We begin with a minibinder of 73 residues, built from three strands and a helix. Its target is an HTH luxR-type domain-containing protein from Actinomycetes, possibly just one domain of it, and the starting design has no reliably predicted place on that surface. All the structures and binding outcomes we discuss are computed, not measured.

The target sequence: MERLTRDLPGDLAVLVDLDWQSGTGHALTGKPDWLHEAPLDSLINAHMRVHPLLRHYAHSADRTPLTLDDLADERWWKSEAYHAGKAAIGIDRQLALPLSSRPGQVRGVIMSRTGHGFSDRDLEYAGLARSLLDTVSAHETVTSALTRLADPSELGITVREMAVLALLDEGLTAHAVGSRLRIAERTVVKHKENLYRKLRVHDRVTALNKARALGLLPPPGPRGEQQAAPPNSARARYEAR

The starting binder: MKIIYYLQKFELTTPKGNIIRFSVILPVPEGKEKRLEEFYKKLQKKVEAFNKFEGTDLWKIKLLEQEELFEIN

Predicted starting complex, target first:
Amino acid sequence: MERLTRDLPGDLAVLVDLDWQSGTGHALTGKPDWLHEAPLDSLINAHMRVHPLLRHYAHSADRTPLTLDDLADERWWKSEAYHAGKAAIGIDRQLALPLSSRPGQVRGVIMSRTGHGFSDRDLEYAGLARSLLDTVSAHETVTSALTRLADPSELGITVREMAVLALLDEGLTAHAVGSRLRIAERTVVKHKENLYRKLRVHDRVTALNKARALGLLPPPGPRGEQQAAPPNSARARYEAR
Amino acid sequence: MKIIYYLQKFELTTPKGNIIRFSVILPVPEGKEKRLEEFYKKLQKKVEAFNKFEGTDLWKIKLLEQEELFEIN
């Protein structure tokens, strides 16, 4: 996402992943270094429900790129929400690239620009970018999860060990993993031990947490956010068997 | 029905020389492995749309790796 932002129109790009019912969510930015201290999550959590672009995509099936100029009226331009974002990080004109999402979720990239709005050419480019990003993201793998750190082979992690890791993350026991991979349970345990040794960890919870931090596992599913969905204690008991 | 999960790694090159690497996991029913090639062609078409829009051939997409991860019955 951060690298793609350099080729998109606008001064700032923010990836948002919002749970509209709870009014909470996350923002990740491919921003210039000057914005590294911005309180993006706080701004989103305080103001997301009145934001014209976010509200539009929350309440419709429309997945075309739109701008604030397309949707906002004088209430927005005079709102506390607009002035707070502008004062904090210079947010002024915005263009949204909505991504496919489950009901009650709003996912997308929000591009911001100071001064001039977005041209028809910017919107056409955004449509192409949205289509590519949506195609990739529909398969539940985010490039940041795999490109942020060294790939598994550079850590010496084999394809089989990655498969074991992925199934452990789904909550399967070693026996169930063996059934899924059509290998003996003792072979699964061997792969698990090799994986833990390569990750320099000693238990399942730590292994999954470290694997996520290294970008070896995709982000948590739509039912749980990274900060809100730590590994389940019951899963840890399954591991101890 | 058996579903086979594949990992595909891609590299996108932009006209400014930026390299963007990303991966997808594709669930493919056994016997439907043509879907892997179809997905790559789908990405190539979308990248070609960028080239057409800009009047260039500098956008490039390349499949780096494809591996079977696991199966589910």
């Amino acid at each position: 996402m951060e690298r793609l932002t350099r080729d998109l129109p606008g001064d700032l790009a923010v990836l948002v992943d919002l749970d509209w019912q709870s009014g909470t969510g996350h923002a990740l930015t491919g921003k210039p270094d000057w914005l590294h201290e911005a309180p993006l999550d706080s701004l989103i959590n305080a103001h997301m429900r009145v934001h014209p672009l976010l509200r539009h995509y929350a309440h419709s099936a429309d997945r075309t790129p739109l701008t604030l100029d397309d949707l906002a009226d004088e209430r927005w331009w005079k709102s506390e929400a607009y002035h707070a974002g502008k004062a904090a990080i210079g947010i002024d004109r915005q263009l949204a690239l909505p991504l496919s999402s489950r009901p009650g979720q709003v996912r997308g990239v929000i591009m911001s620009r100071t001064g001039h709005g977005f041209s028809d050419r910017d919107l056409e480019y955004a449509g192409l970018a949205r289509s590519l990003l949506d195609t990739v993201s529909a398969h539940e793998t985010v490039t940041s999860a795999l490109t942020r750190l060294a790939d598994p082979s550079e850590l010496g992690i084999t394809v089989r060990e990655m498969a074991v890791l992925a199934l452990l993350d789904e909550g399967l026991t070693a026996h169930a993993v063996g059934s899924r991979l059509r290998i003996a349970e003792r072979t699964v345990v061997k792969h698990k031990e090799n994986l833990y040794r390569k990750l320099r960890v000693h238990d399942r919870v730590t292994a999954l947490n470290k694997a996520r931090a290294l970008g070896l596992l995709p982000p948590p599913g739509p039912r749980g956010e990274q900060q809100a969905a730590p590994p389940n204690s019951a899963r840890a008991r399954y591991e101890a068997r | 029905m058996k579903i086979i999960y594949y990992l595909q790694k891609f590299e996108l090159t932009t006209p400014k020389g930026n390299i963007i690497r990303f991966s997808v996991i594709l669930p493919v029913p056994e016997g439907k492995e043509k879907r892997l090639e179809e997905f790559y062609k789908k990405l190539q078409k979308k990248v070609e749309a960028f080239n057409k829009f800009e009047g260039t051939d500098l956008w490039k997409i390349k499949l780096l790796e494809q591996e079977e991860l696991f199966e589910i019955n």

Each step makes substitutions in the running best binder, which at first is this starting design.

## Step 1: position 70

We change F to A at position 70, on the third strand, removing a ring with no known target partner. Of the running best and this variant, neither is predicted to be the better binder. The placement remains uncertain, and we keep F70.

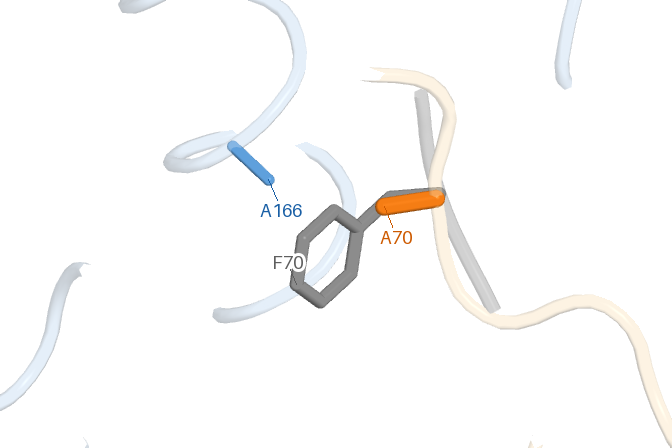
F to A at position 70 near target A166, with the old binder laid onto the new pose; the old side chain is gray, the new one orange and target residues blue. The close-ups each come from a single predicted structure, whose polar contacts are dashed; the description keeps to bonds found in a majority of the models.

## Step 2: positions 46 and 53

On the helix, where contacts are undefined, we try K to E at position 46 and F to G at position 53. Should these substitutions be made, recognition of the target is expected to deteriorate. No trustworthy pose explains why, though glycine may destabilize the helix and the charge reversal could also matter. We keep neither.

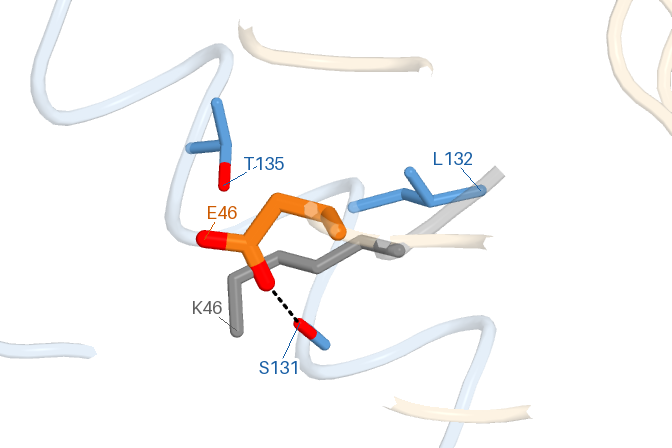
K to E at position 46, with target S131, L132 and T135.

## Step 3: positions 67 and 70

Next come E to F at position 67 and F to I at position 70, third-strand sites without assigned partners. The model suggests that the pair leaves affinity about where it was. Trading a charge for more hydrophobic surface produces no clear docking, and the running best stands.

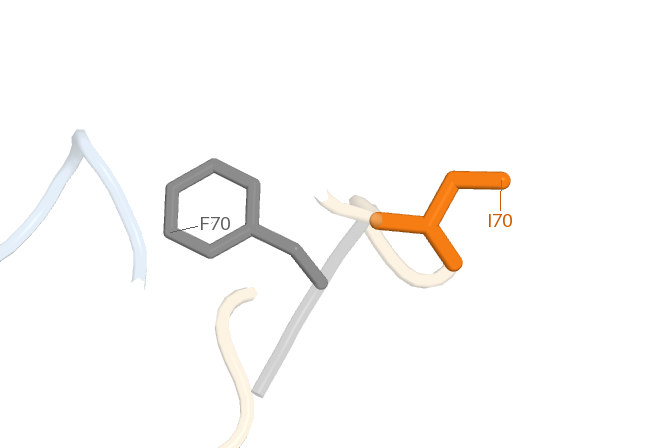
F to I at position 70, with the old binder laid onto the new pose and no target residue close enough to draw.

## Step 4: positions 2 and 53

Now take K to R at position 2, in a loop, and F to Y at position 53, on the helix, neither with known contacts. The variant's predicted affinity probably sinks below that of the running best. Both changes are conservative, and without a dependable pose the loss goes unexplained. We discard them.

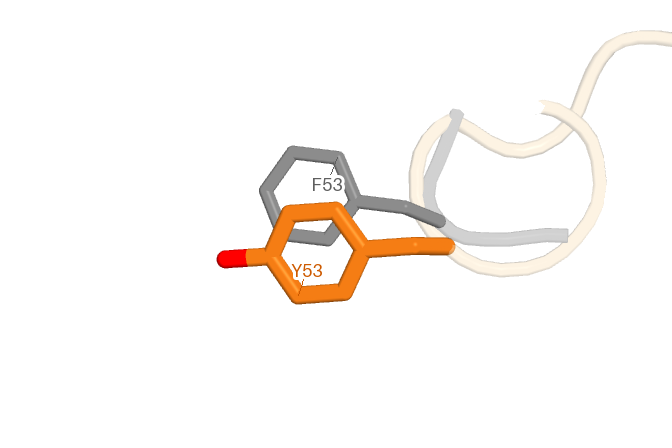
F to Y at position 53, with the old binder overlaid on the new pose and no target residue within drawing range.

## Step 5: positions 22 and 54

We pair F to Q at position 22, on the second strand, with E to V at position 54, on the helix; what the old residues touch is unclear. Relative to the running best, this makes the modelled interaction weaker. Losing either the ring or the charge could be responsible, and we retain both original residues.

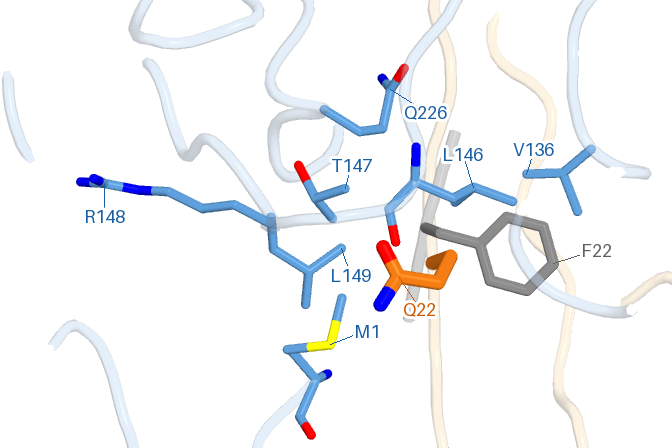
F to Q at position 22, with target residues including V136, L146 and L149.

## Step 6: positions 23 and 67

Consider S to F at position 23 and E to N at position 67, two strand sites with unresolved contacts. With these, the binder likely ranks alongside the running best in predicted binding. An added ring and one less charge still leave it unplaced, so neither goes forward.

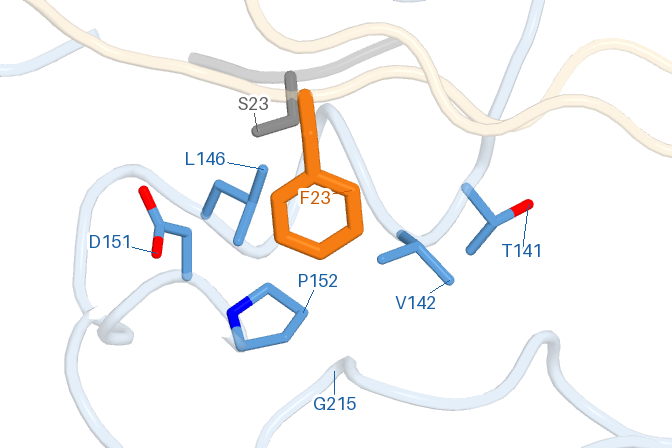
S to F at position 23, with target residues including T141, V142 and L146.

## Step 7: positions 42 and 50

Back on the helix, with no partners established, we make K to R at position 42 and F to E at position 50. Of the two designs, the better predicted binder is the running best. Replacing a hydrophobic ring with a charge may be costly, but we have no firm pose to check and cannot separate the substitutions.

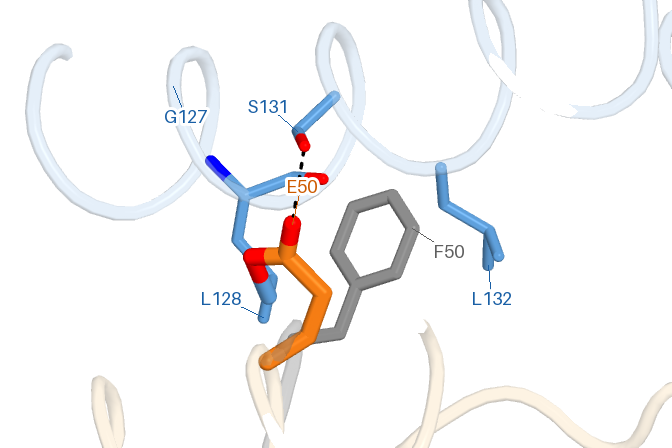
F to E at position 50 near target L128, S131 and L132, with the old binder laid onto the new pose.

## Step 8: positions 25 and 53

We combine I to E at position 25, on the second strand, with F to Y at position 53, again without known contacts. Should both be made, computed recognition of the target will deteriorate. The pose stays unresolved; perhaps the strand needs its hydrophobic side chain, though tyrosine at 53 has now appeared in two losing pairs. We drop both.

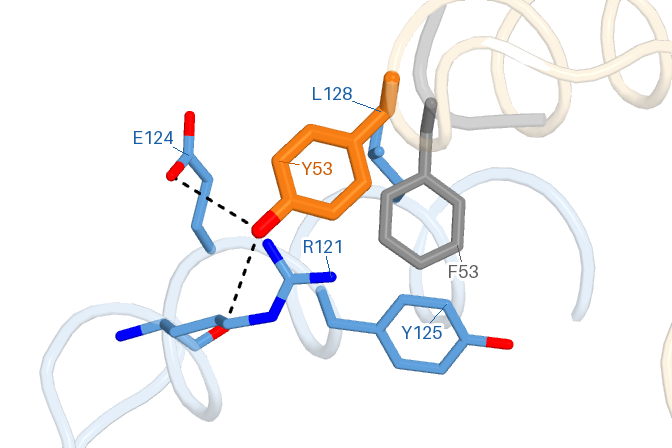
F to Y at position 53, with target R121, E124, Y125 and L128.

## Step 9: positions 48 and 50

We try E to D at position 48 and F to V at position 50, shrinking two helix residues whose partners are undefined. The model suggests that this leaves affinity higher than before, and the variant becomes the running best.

Now we have a credible pose. Binder V50 rests against target Y125 and L128, while D48 makes no consistent contact. A smaller aliphatic group plausibly fits this hydrophobic patch better than a ring or step 7's glutamate, although D48 could contribute indirectly.

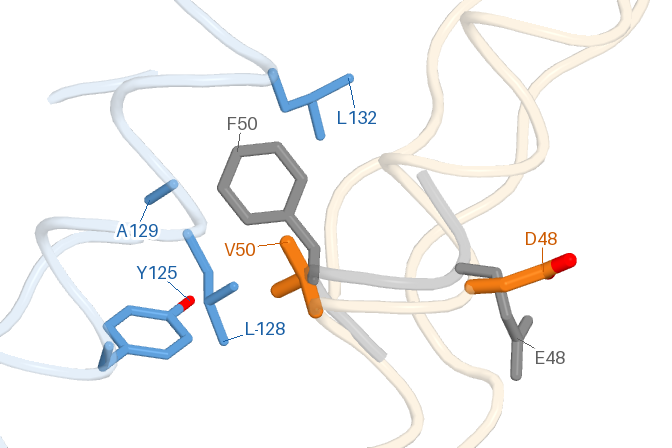
F to V at position 50 and E to D at position 48, with target Y125, L128, A129 and L132 and the old binder laid onto the new pose.

## Step 10: positions 20 and 59

Here we make I to F at position 20 and W to Y at position 59. The second strand's I20 touches target L4, and W59, in a binder loop, meets target L4 and L132. The variant's predicted affinity probably sinks far below that of the running best. The defined pose disappears, perhaps because enlarging one side chain and shrinking the other spoils the fit around target L4. We keep neither.

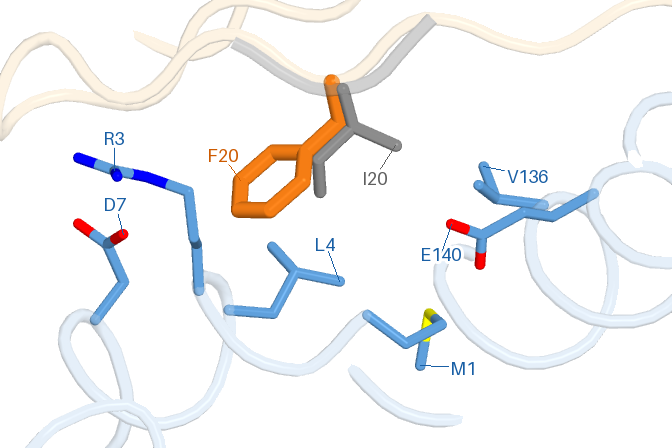
I to F at position 20 near target L4, V136 and E140, with the variant laid onto the earlier pose.

## Step 11: positions 46 and 70

Next are K to I at position 46 and F to D at position 70. Binder K46 hydrogen-bonds to target S131 and lies against L132 and T135; binder F70 covers target V159 and A163. Relative to the running best, the pair makes the predicted interaction much weaker, with no reliable docking. Isoleucine cannot supply that hydrogen bond, and aspartate suits a nonpolar patch poorly, so either may be to blame. Both are dropped.

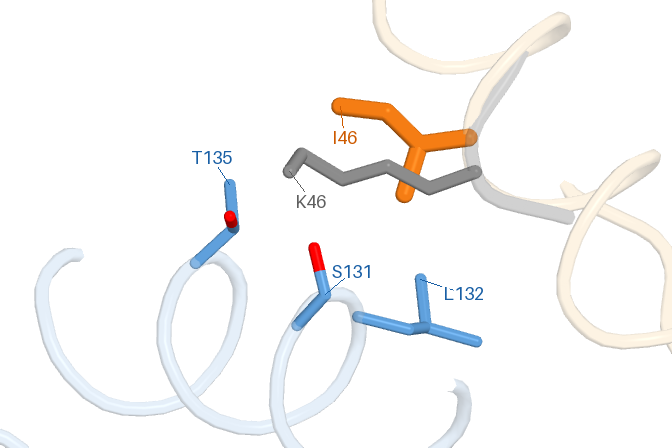
K to I at position 46 near target S131, L132 and T135, with the variant laid onto the earlier pose.

## Step 12: positions 22 and 39

We change F to K at position 22 and F to H at position 39. Both rings touch target H139, with the strand's F22 also reaching target V136 and the helix's F39 reaching target T135. With these substitutions, the binder likely ranks far below the running best in predicted binding. Its placement becomes uncertain, suggesting that this stretch of target helix prefers nonpolar cover from one or both sites. The phenylalanines stay.

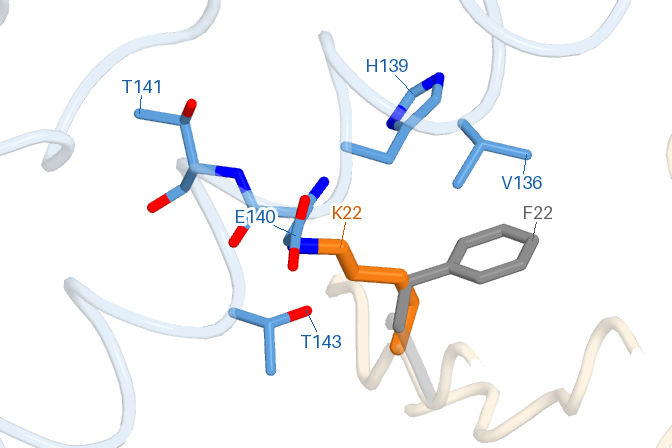
F to K at position 22 near target V136, H139 and E140, with the variant laid onto the earlier pose.

## Step 13: positions 16 and 50

Take K to H at position 16 and V to L at position 50. The loop residue K16 hydrogen-bonds to the backbone of target R6 and, through its own backbone, to target D7. Binder V50 sits on target Y125 and L128. Of the two designs, the better predicted binder is the variant, so we carry both forward.

The pose shifts, and L50 reaches target A129 and L132 as well. Binder H16 keeps the loop's bonds, adds another to target D7 and leans on R6. Leucine may fill the patch more fully than valine while adapting better than phenylalanine, but either substitution could supply the gain.

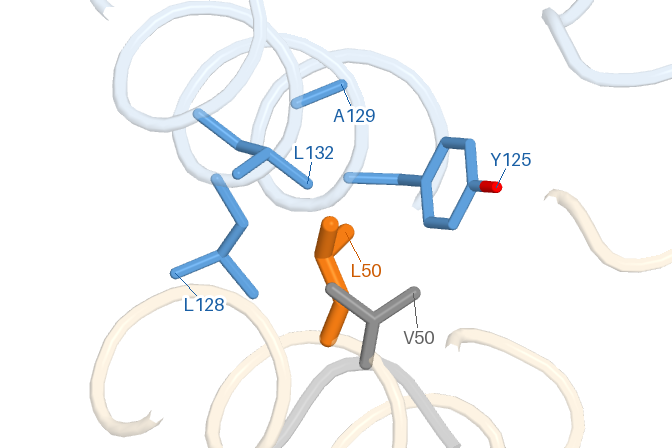
V to L at position 50, with target Y125, L128, A129 and L132.

## Step 14: positions 16 and 43

Now we make H to K at position 16, beside target R6 and D7, and L to I at position 43, where the helix touches target T135. Should both be made, recognition is predicted to improve, giving us a new running best.

The pose moves again. Binder K16 gives up the extra bond to target D7, while I43 adds contact with target L132. Elsewhere, binder W59 meets target L4, and the backbone of binder N73 bonds to target R180. Isoleucine's different branching may seat the helix better; histidine at 16 appears dispensable.

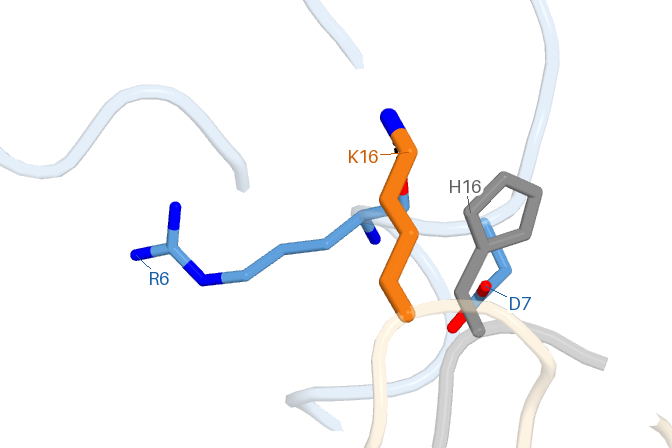
H to K at position 16, with target R6 and D7.

## Step 15: positions 5 and 15

We try Y to I at position 5 and P to Y at position 15. On the first strand, Y5 lies against target M162 and A166, while the loop's P15 only grazes target D7. The model suggests that the pair leaves affinity far lower than before.

In a shifted pose, I5 has no lasting contact and Y15 merely brushes target Y125. Binder I20 picks up target R3, but binder T14 leaves target L4, and hydrogen bonds from binder K16 to target D7 and binder N18 to target R3 vanish. Lost aromatic packing, a loop loosened without proline, or both could explain this. We keep neither.

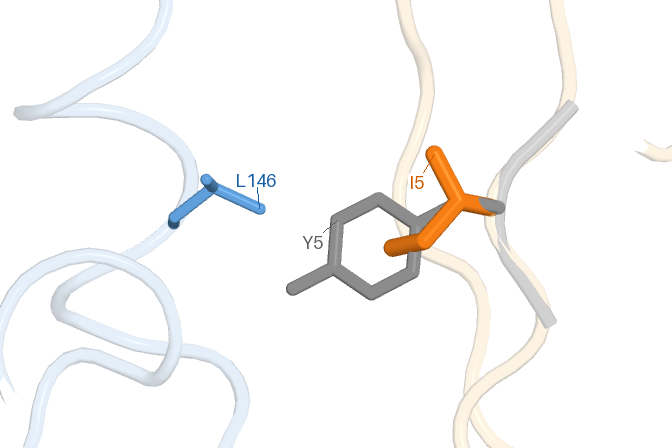
Y to I at position 5 near target L146, with the old binder laid onto the new pose.

## Step 16: position 24

We change V to N at position 24, where the second strand rests on target H139. The variant's predicted affinity probably rises above that of the running best, and we adopt it.

Binder N24 keeps that contact and adds a hydrogen bond to the histidine. Binder S23 gains a backbone-to-backbone bond with the same residue, and binder I20 and F22 reach target E140, although I43 loses target L132. This substitution comes alone, so it earns the credit; its amide plausibly draws the strand into closer alignment.

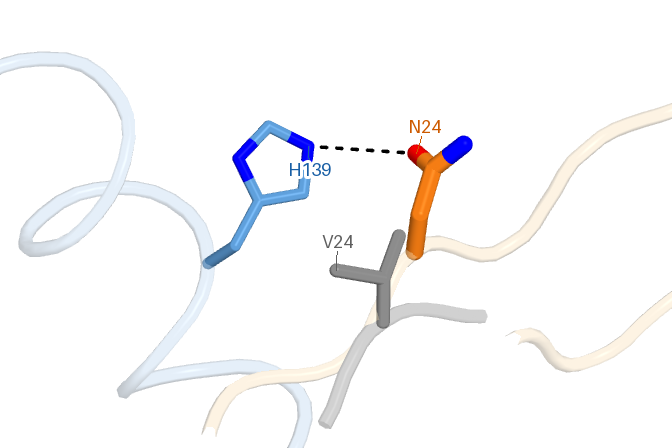
V to N at position 24, with target H139.

## What this target wants

The best design overall comes from step 16 and is predicted to bind far better than the start. It differs by carrying N24, I43, D48 and L50.

Its sequence: MKIIYYLQKFELTTPKGNIIRFSNILPVPEGKEKRLEEFYKKIQKKVDALNKFEGTDLWKIKLLEQEELFEIN

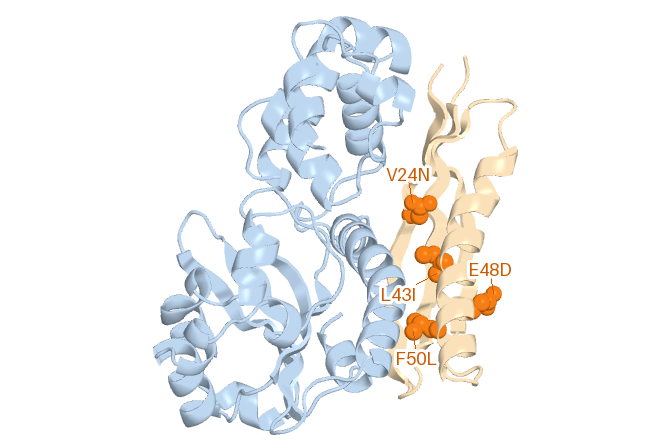
The whole final complex, with the target pale blue, the binder pale orange and side chains that differ from the start as orange spheres.

The predictions favor hydrophobic cover along the target helix from Y125 to H139. The binder supplies aliphatic L50, V47 and I43, flanked by aromatic F53 and F39, with I20, F22 and W59 alongside. Binder Y5, I25 and F70 cover a second nonpolar patch around target M162 and A166.

They also favor polar groups where a partner is waiting, most clearly asparagine at 24 for target H139. Binder K46 bonds to target S131, binder E54 forms a salt bridge with target R121, and binder T14, K16 and N18 bond to target D7.

The warnings come from paired substitutions, so individual blame is uncertain. Still, the predictions argue against charges at hydrophobic binder positions 22, 25, 50 and 70, against resizing I20 and W59 together, and against replacing F53 or the Y5 and P15 pair. They favor keeping that framework and adjusting side-chain shape and hydrogen bonding within it.